Changes to a minibinder against a DUF86 domain-containing protein

The binder covered a mostly helical surface of a DUF86 domain-containing protein from Bacteroidia, where nonpolar side chains lay among charged ones. All structures and outcomes described here are computational predictions, plausible but not measured by experiment.

Target sequence: MFDTELALDTLSQIKDTLSMIMARTSHIHKVDDFYMNESGMILLDSVCMKLVAVGEAIKNLDKITNKELLLKYPAVNWKDIKGMRDIIVHHYFDIDASVILYSLQKEVPDLYSTICVMLRDLSR

Starting binder sequence: MSSARFLSREEREELISALFRAFLAALAELEENGGDDEDERDRIIAEFLRAYRLLNRAEERDQ

Backbone model:
Amino acid sequence: MFDTELALDTLSQIKDTLSMIMARTSHIHKVDDFYMNESGMILLDSVCMKLVAVGEAIKNLDKITNKELLLKYPAVNWKDIKGMRDIIVHHYFDIDASVILYSLQKEVPDLYSTICVMLRDLSR
Amino acid sequence: MSSARFLSREEREELISALFRAFLAALAELEENGGDDEDERDRIIAEFLRAYRLLNRAEERDQ
Repeated sequence: MFDTELALDTLSQIKDTLSMIMARTSHIHKVDDFYMNESGMILLDSVCMKLVAVGEAIKNLDKITNKELLLKYPAVNWKDIKGMRDIIVHHYFDIDASVILYSLQKEVPDLYSTICVMLRDLSR
Repeated sequence: MSSARFLSREEREELISALFRAFLAALAELEENGGDDEDERDRIIAEFLRAYRLLNRAEERDQ
């Protein structure tokens, strides 16, 4: 039995962070959208910092839940999410930032949906 | 400058950007000094995440 209240709090913080990422990047469709001006580059940095924070929060959630919760949601590649820090740091200086764009367009929405399901399941 | 109390959303996003770039620089310096010490890397990451959470929490208040 794990601390459900702490897990719910952690999940809520992850959900809020993912929601903010999606809301602020709704106009980003290609890598060049980040690089067009200083505002876009500031957005890229902010998104990257938030993605690092999400990855670390998922690692913490896994610890809080005794590595039992994430396994119930196998559609998400939890290894990739927990490794987000390394992915961001390794690819931030790539000329095209395509790995980061992929995370925004594919992984973030799927993760958000799964986090919402987890919150619903644990709140019962 | 009334912003001496708290930061606007734009100012906060600029600080988060600066924090992220400092985070990258700190990790690069660690590797440049021949260190792949995962414990030191995790400590650096925890420190920057703590700073990030303070910035994010201040944004959620009446800013």

The 63-residue binder met this surface with two helices. Each variant changed residues of the binder and was compared with the reference, the best design up to that point.

With Glu13Trp and Phe20Asp, the modelled interface deteriorated sharply, and the binder could not be placed reliably. Glu13 had formed salt bridges with the target's Arg24 and Lys50, while Phe20 had rested on target Asp45, Cys48, Met49, Ile88 and Tyr92. A carboxylate probably suited that largely nonpolar site poorly.

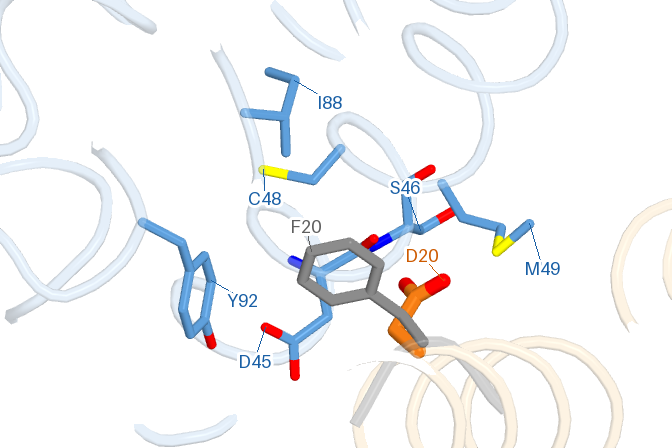
Phe20Asp overlaid on the reference pose near target Asp45, Met49 and Tyr92, with the old side chain gray, the new one orange and target residues blue. In every panel, a dashed line is a polar contact in that particular model; only those that persist from model to model count as bonds in the text.

Tyr52Arg with Glu59Leu was predicted to bind far worse and had no dependable pose. Tyr52 had lain against the target's Met49, Lys50 and Ala53, whereas Glu59 had only grazed target Arg24. Arginine may have been unwelcome beside the lysine.

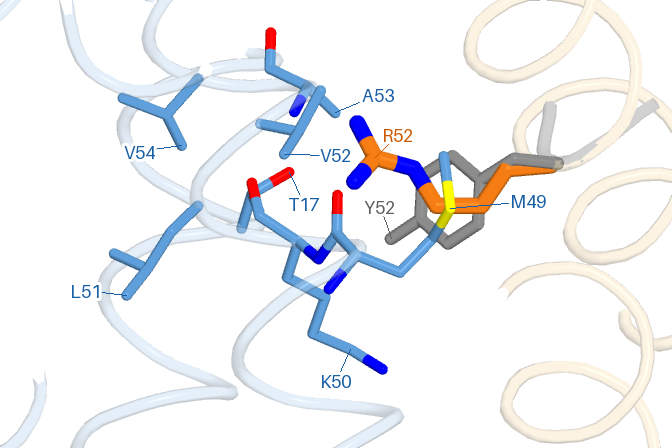
Tyr52Arg overlaid on the reference pose near target Met49, Lys50 and Ala53.

Ser17Leu and Tyr52Gln made the modelled interface much worse, leaving the binder's position uncertain. Ser17 had hydrogen-bonded to target Asp45, where leucine may have been too bulky. Glutamine carried no charge, but it too removed the ring from position 52.

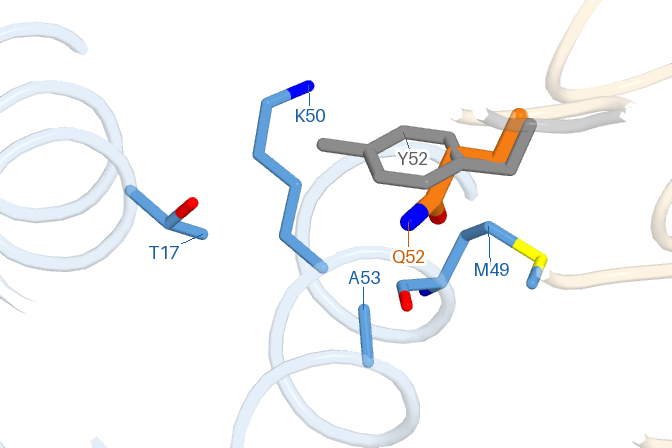
Tyr52Gln overlaid on the reference pose near target Met49, Lys50 and Ala53.

Phe20Trp with Phe48Leu left predicted binding about the same. Tryptophan kept most of the old ring's partners, trading target Tyr92 for Val52, and Leu48 settled against target Met49. A few neighboring contacts lapsed, but the site seemed to have room for a larger aromatic. The reference stayed.

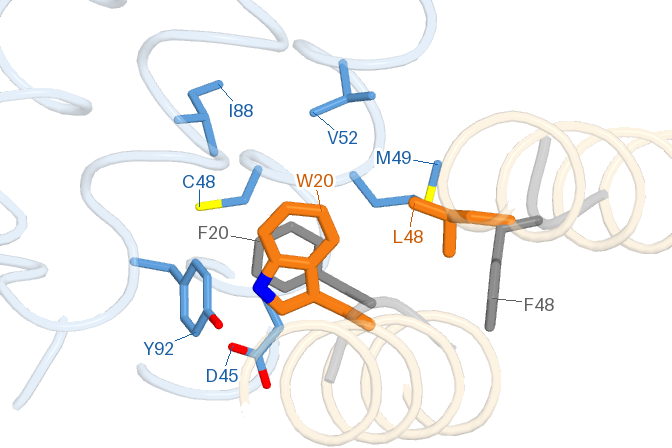
Phe20Trp and Phe48Leu near target Cys48, Met49, Val52 and Ile88.

After Phe20His and Phe23Asn, predicted binding fell steeply and no trustworthy pose emerged. Phe23 had covered the target's Val52 and Val89, beside the patch under Phe20. Two smaller, more polar side chains probably shielded this greasy stretch poorly.

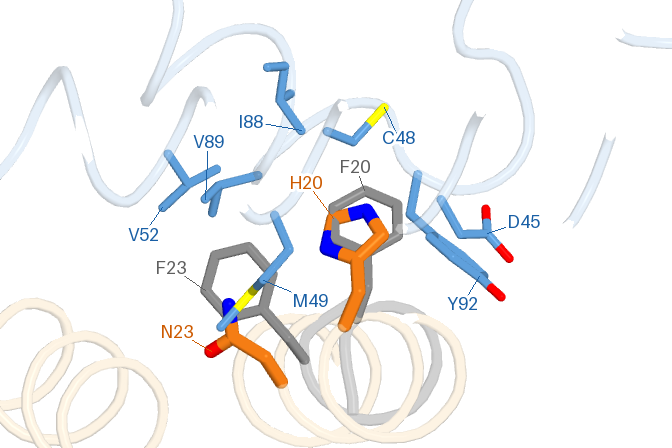
Phe20His and Phe23Asn near target Met49, Val52 and Val89.

The variant with Leu24Phe and Leu27Arg was predicted to bind much worse, with no reliable placement. Both leucines had touched target Val89, and Leu24 had also reached target Tyr92 and Phe93. Either crowding by the ring or a charge against the valine could have been responsible.

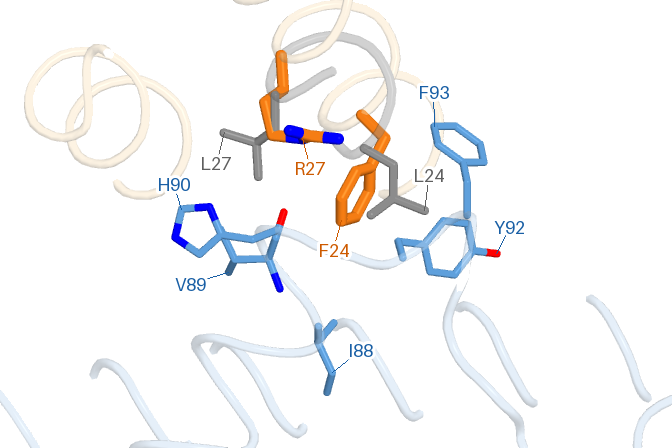
Leu24Phe and Leu27Arg near target Val89, Tyr92 and Phe93.

Ser17Ala together with Asn56Phe improved the modelled interface. Alanine gave up the hydrogen bond to target Asp45 but sat against the target's Ile42, Asp45 and Ser46. Asn56 had scarcely reached target Met20, whereas phenylalanine spread over the target's Asp16, Thr17 and Met20. The added packing plausibly helped, though neither change was tested alone. This variant became the reference.

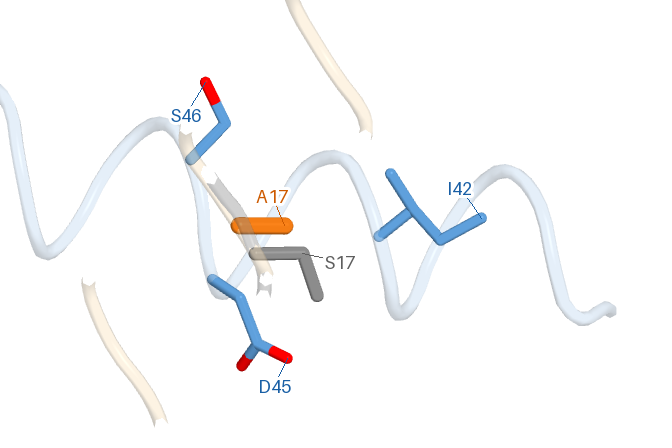
Ser17Ala near target Ile42, Asp45 and Ser46.

Combining Phe20His, Leu24Phe and Phe48Leu greatly weakened predicted binding and left the pose unresolved. Leu48 had been tolerated earlier, so suspicion fell on the other two changes, which may have disturbed the packing around the target's Met49 and Val89.

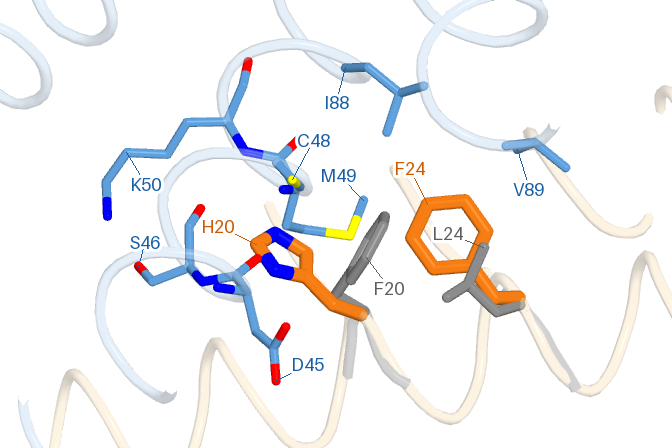
Phe20His and Leu24Phe overlaid on the reference pose near target Met49, Ile88 and Val89.

With Arg9Ile, Glu14Pro and Phe20Trp, the modelled interface deteriorated badly, and the binder found no definite position. Arg9 had leaned on target Arg24 despite their like charges, and Glu14 on target Ile42. Since Trp20 had been accommodated before, a helix disrupted by proline or the loss of Arg9 seemed the likelier cause.

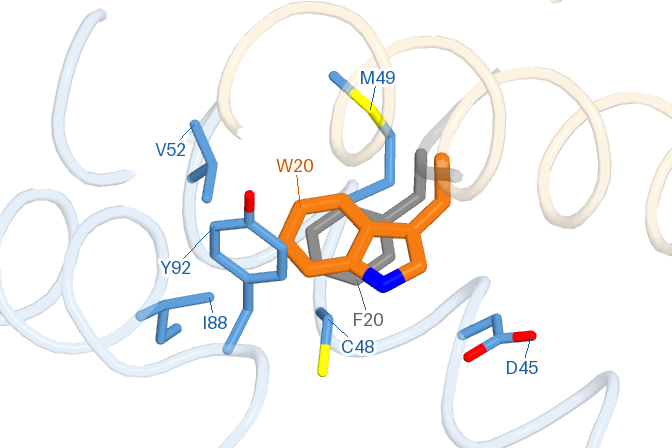
Phe20Trp near target Cys48, Met49, Ile88 and Tyr92.

Leu19Tyr, Leu24Ile and Glu60Arg gave a variant predicted to bind far worse. Tyr19 kept the leucine's contact with target Met49, and position 60 had no lasting partner before or after. Ile24 held target Tyr92 but lost Val89 and Phe93, perhaps because a side chain that branches next to the backbone fitted less well.

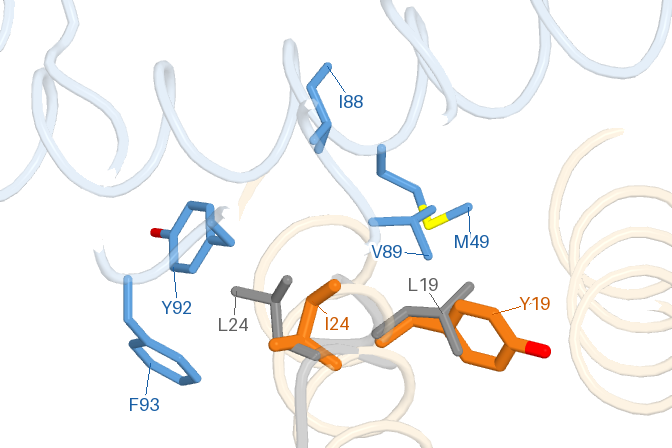
Leu24Ile and Leu19Tyr near target Met49, Val89, Tyr92 and Phe93.

Arg21Gln with Tyr52Arg caused a large drop in predicted binding, and the pose became unreliable. Glutamine could not reproduce the salt bridge from Arg21 to target Asp45, and position 52 again lost its ring over target Met49 and Ala53.

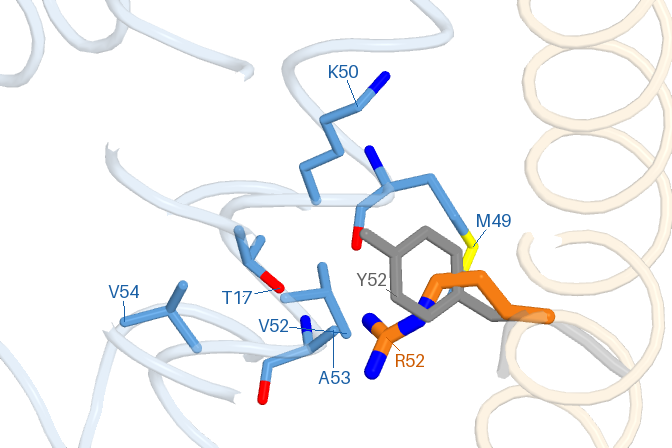
Tyr52Arg overlaid on the reference pose near target Met49, Lys50 and Ala53.

When Leu24Ile was paired with Glu60Tyr, the modelled interface deteriorated. Tyr60 gained a hydrogen bond to target Asp16 and packed against target Met20. Ile24 kept the target's Tyr92 and Phe93 but once more missed Val89, a loss that may have outweighed those gains.

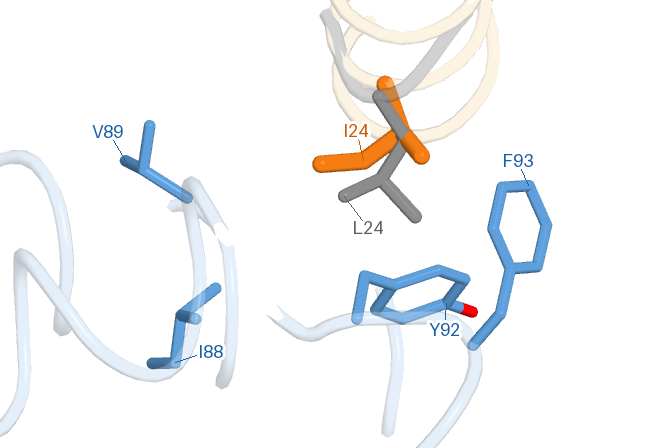
Leu24Ile near target Val89, Tyr92 and Phe93.

Tyr52Phe and Arg53Tyr were together predicted to bind better. Phe52 retained the target's Met49, Lys50 and Ala53, which suggested that the ring mattered there and the hydroxyl was dispensable. Arg53 had only brushed target Gln13, while tyrosine both packed against it and hydrogen-bonded to it. Both changes were carried into the new reference.

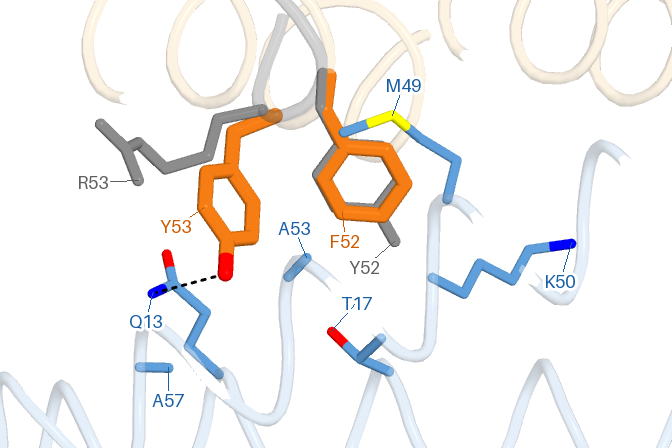
Tyr52Phe and Arg53Tyr near target Gln13, Met49, Lys50 and Ala53.

Under Arg9Ile and Glu13Ile, the modelled interface deteriorated severely. Ile9 removed a positive charge from beside target Arg24, but Ile13 forfeited the salt bridges to target Arg24 and Lys50 and a hydrogen bond to target Ser46. The binder's Tyr53 also lost its hydrogen bond. In this setting, nonpolar contact with target Arg24 and Ile42 apparently did not compensate.

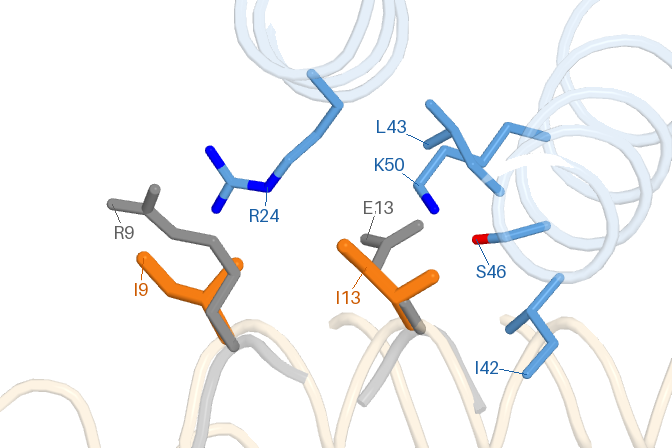
Glu13Ile and Arg9Ile near target Arg24, Ile42, Ser46 and Lys50.

Glu13Ile, Ile16Gln and Phe23Tyr improved the modelled interface, and the binder shifted on the target. Ile13 now hardly met target Ile42, and Gln16 kept target Met49 while releasing Ser46. Tyr23 lay on the target's Val52 and Val89 and hydrogen-bonded to its Glu56 and Arg85, so the side chain suited both the nonpolar patch and its charged rim. The binder's Glu31 gained a hydrogen bond to target His90, and its Asp42 a salt bridge to target Lys63. The Glu13 salt bridges were evidently dispensable in this pose, though no single change could be credited. This became the reference.

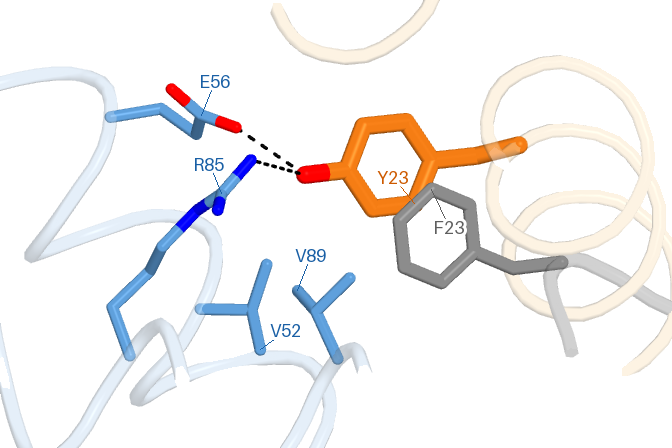
Phe23Tyr near target Val52, Glu56, Arg85 and Val89.

Predicted binding was far worse with Phe52Asp and Glu59Val, which yielded no credible pose. Aspartate put a charge where the ring had covered the target's Thr17, Met49, Lys50 and Ala53. Valine removed the salt bridges that Glu59 by then made with target Arg24 and Lys50. Either loss could have been costly.

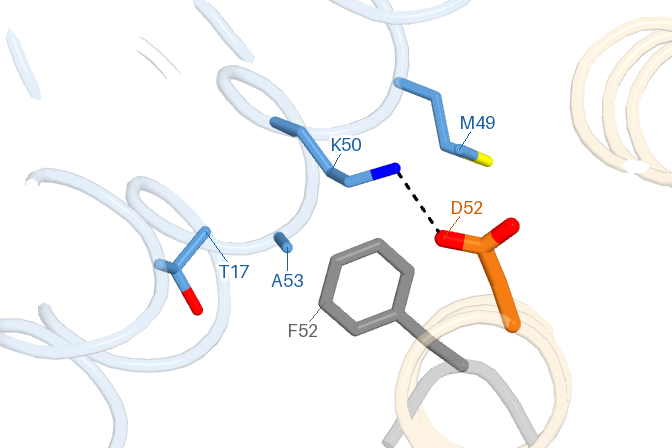
Phe52Asp near target Thr17, Met49, Lys50 and Ala53.

Arg5Asp and Arg41Lys made no appreciable difference to predicted binding, and neither was kept. Loop position 5 had no steady target partner with either residue. Lys41 came near the similarly charged target Lys59, and the binder's Tyr23 slipped off the target's valines, at little apparent cost.

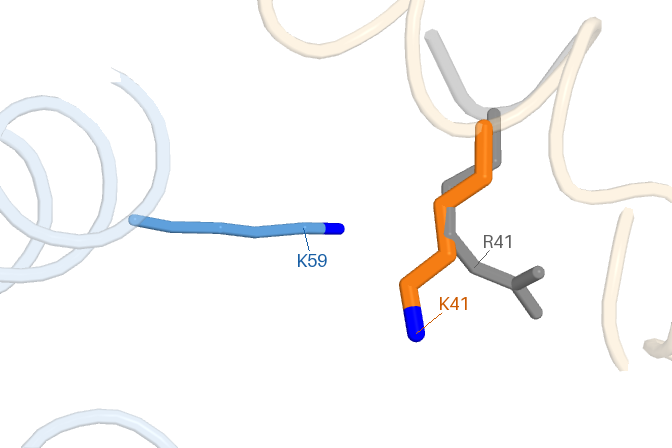
Arg41Lys near target Lys59.

With Gly35Glu, Phe48His and Glu60Tyr, the modelled interface deteriorated greatly and the pose moved. Glu35 stayed clear of the target, and Tyr60 kept target Met20 while removing a negative charge near target Asp16. His48 lost the phenylalanine's hold on target Met49 and Ala53, and the binder's Tyr23 lost its hydrogen bonds. Position 48 may have needed a nonpolar residue, as leucine had been tolerated there.

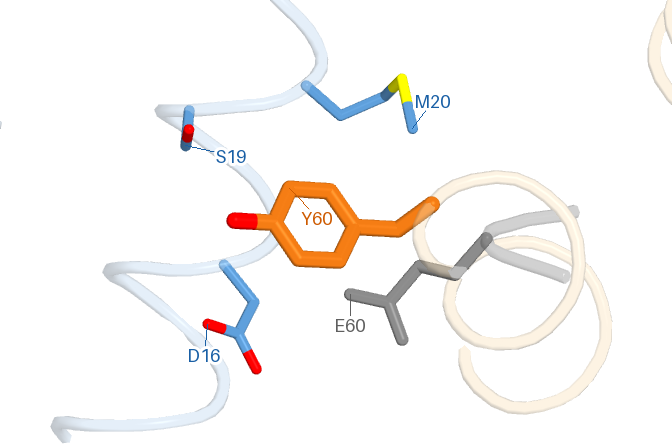
Glu60Tyr near target Asp16, Ser19 and Met20.

Ser8Thr with Leu27Phe left the modelled interface essentially as good as before, so the reference stood. Loop position 8 made no lasting contact. Leu27 had skimmed the target's Arg85 and Val89, and phenylalanine only skimmed its Glu56 and Arg85, so the extra bulk apparently found little to grip.

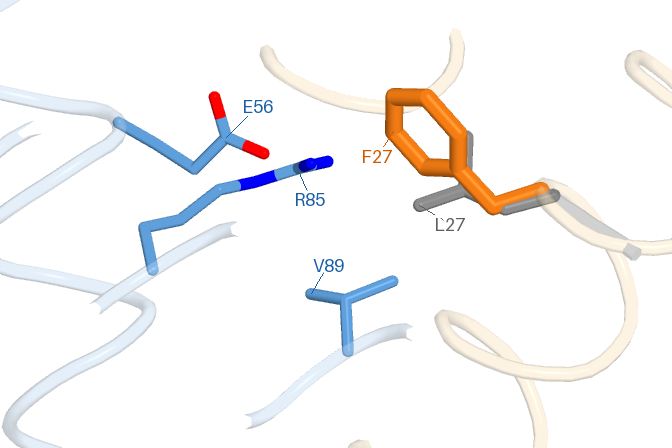
Leu27Phe near target Glu56, Arg85 and Val89.

The best design carried Glu13Ile, Ile16Gln, Ser17Ala, Phe23Tyr, Tyr52Phe, Arg53Tyr and Asn56Phe. It had a confidently modelled interface and was predicted to bind far better than the starting binder.

Final binder sequence: MSSARFLSREERIELQAALFRAYLAALAELEENGGDDEDERDRIIAEFLRAFYLLFRAEERDQ

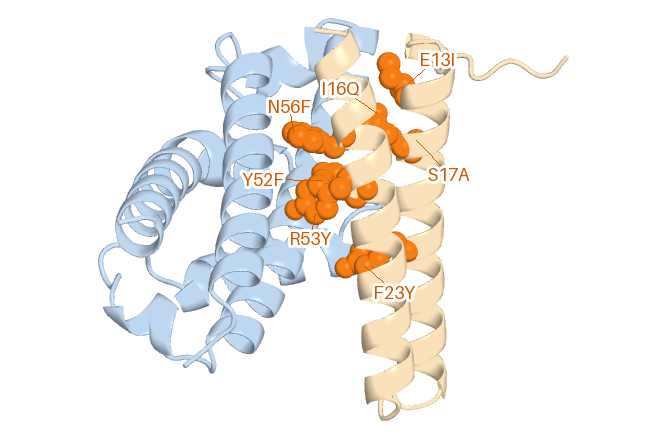
The final complex, with the target pale blue, the binder pale orange and side chains that differ from the start as orange spheres.

For this target, the predictions favored nonpolar cover around its Met49, Val52 and Ala53. On the binder, that meant aromatic rings at positions 20 and 52, phenylalanine or leucine at 48, and leucine at 24 to reach target Val89 and Tyr92. The improved designs extended this cover with Phe56 over target Thr17 and Met20, and placed tyrosines where a ring could also hydrogen-bond: position 23 by target Glu56 and Arg85, and position 53 by target Gln13. They kept position 17 small. In the final pose, the binder's Glu59, Asp42 and Arg57 met opposite charges at the edges.

The predictions disfavored charged or small polar residues at binder positions 20 and 52, histidine at 48, replacement of Leu24 or Arg9, proline within the first helix, and loss of the acid at 59. Because changes always came in groups, these preferences were inferences, best supported where a pattern recurred, as at positions 20, 24 and 52.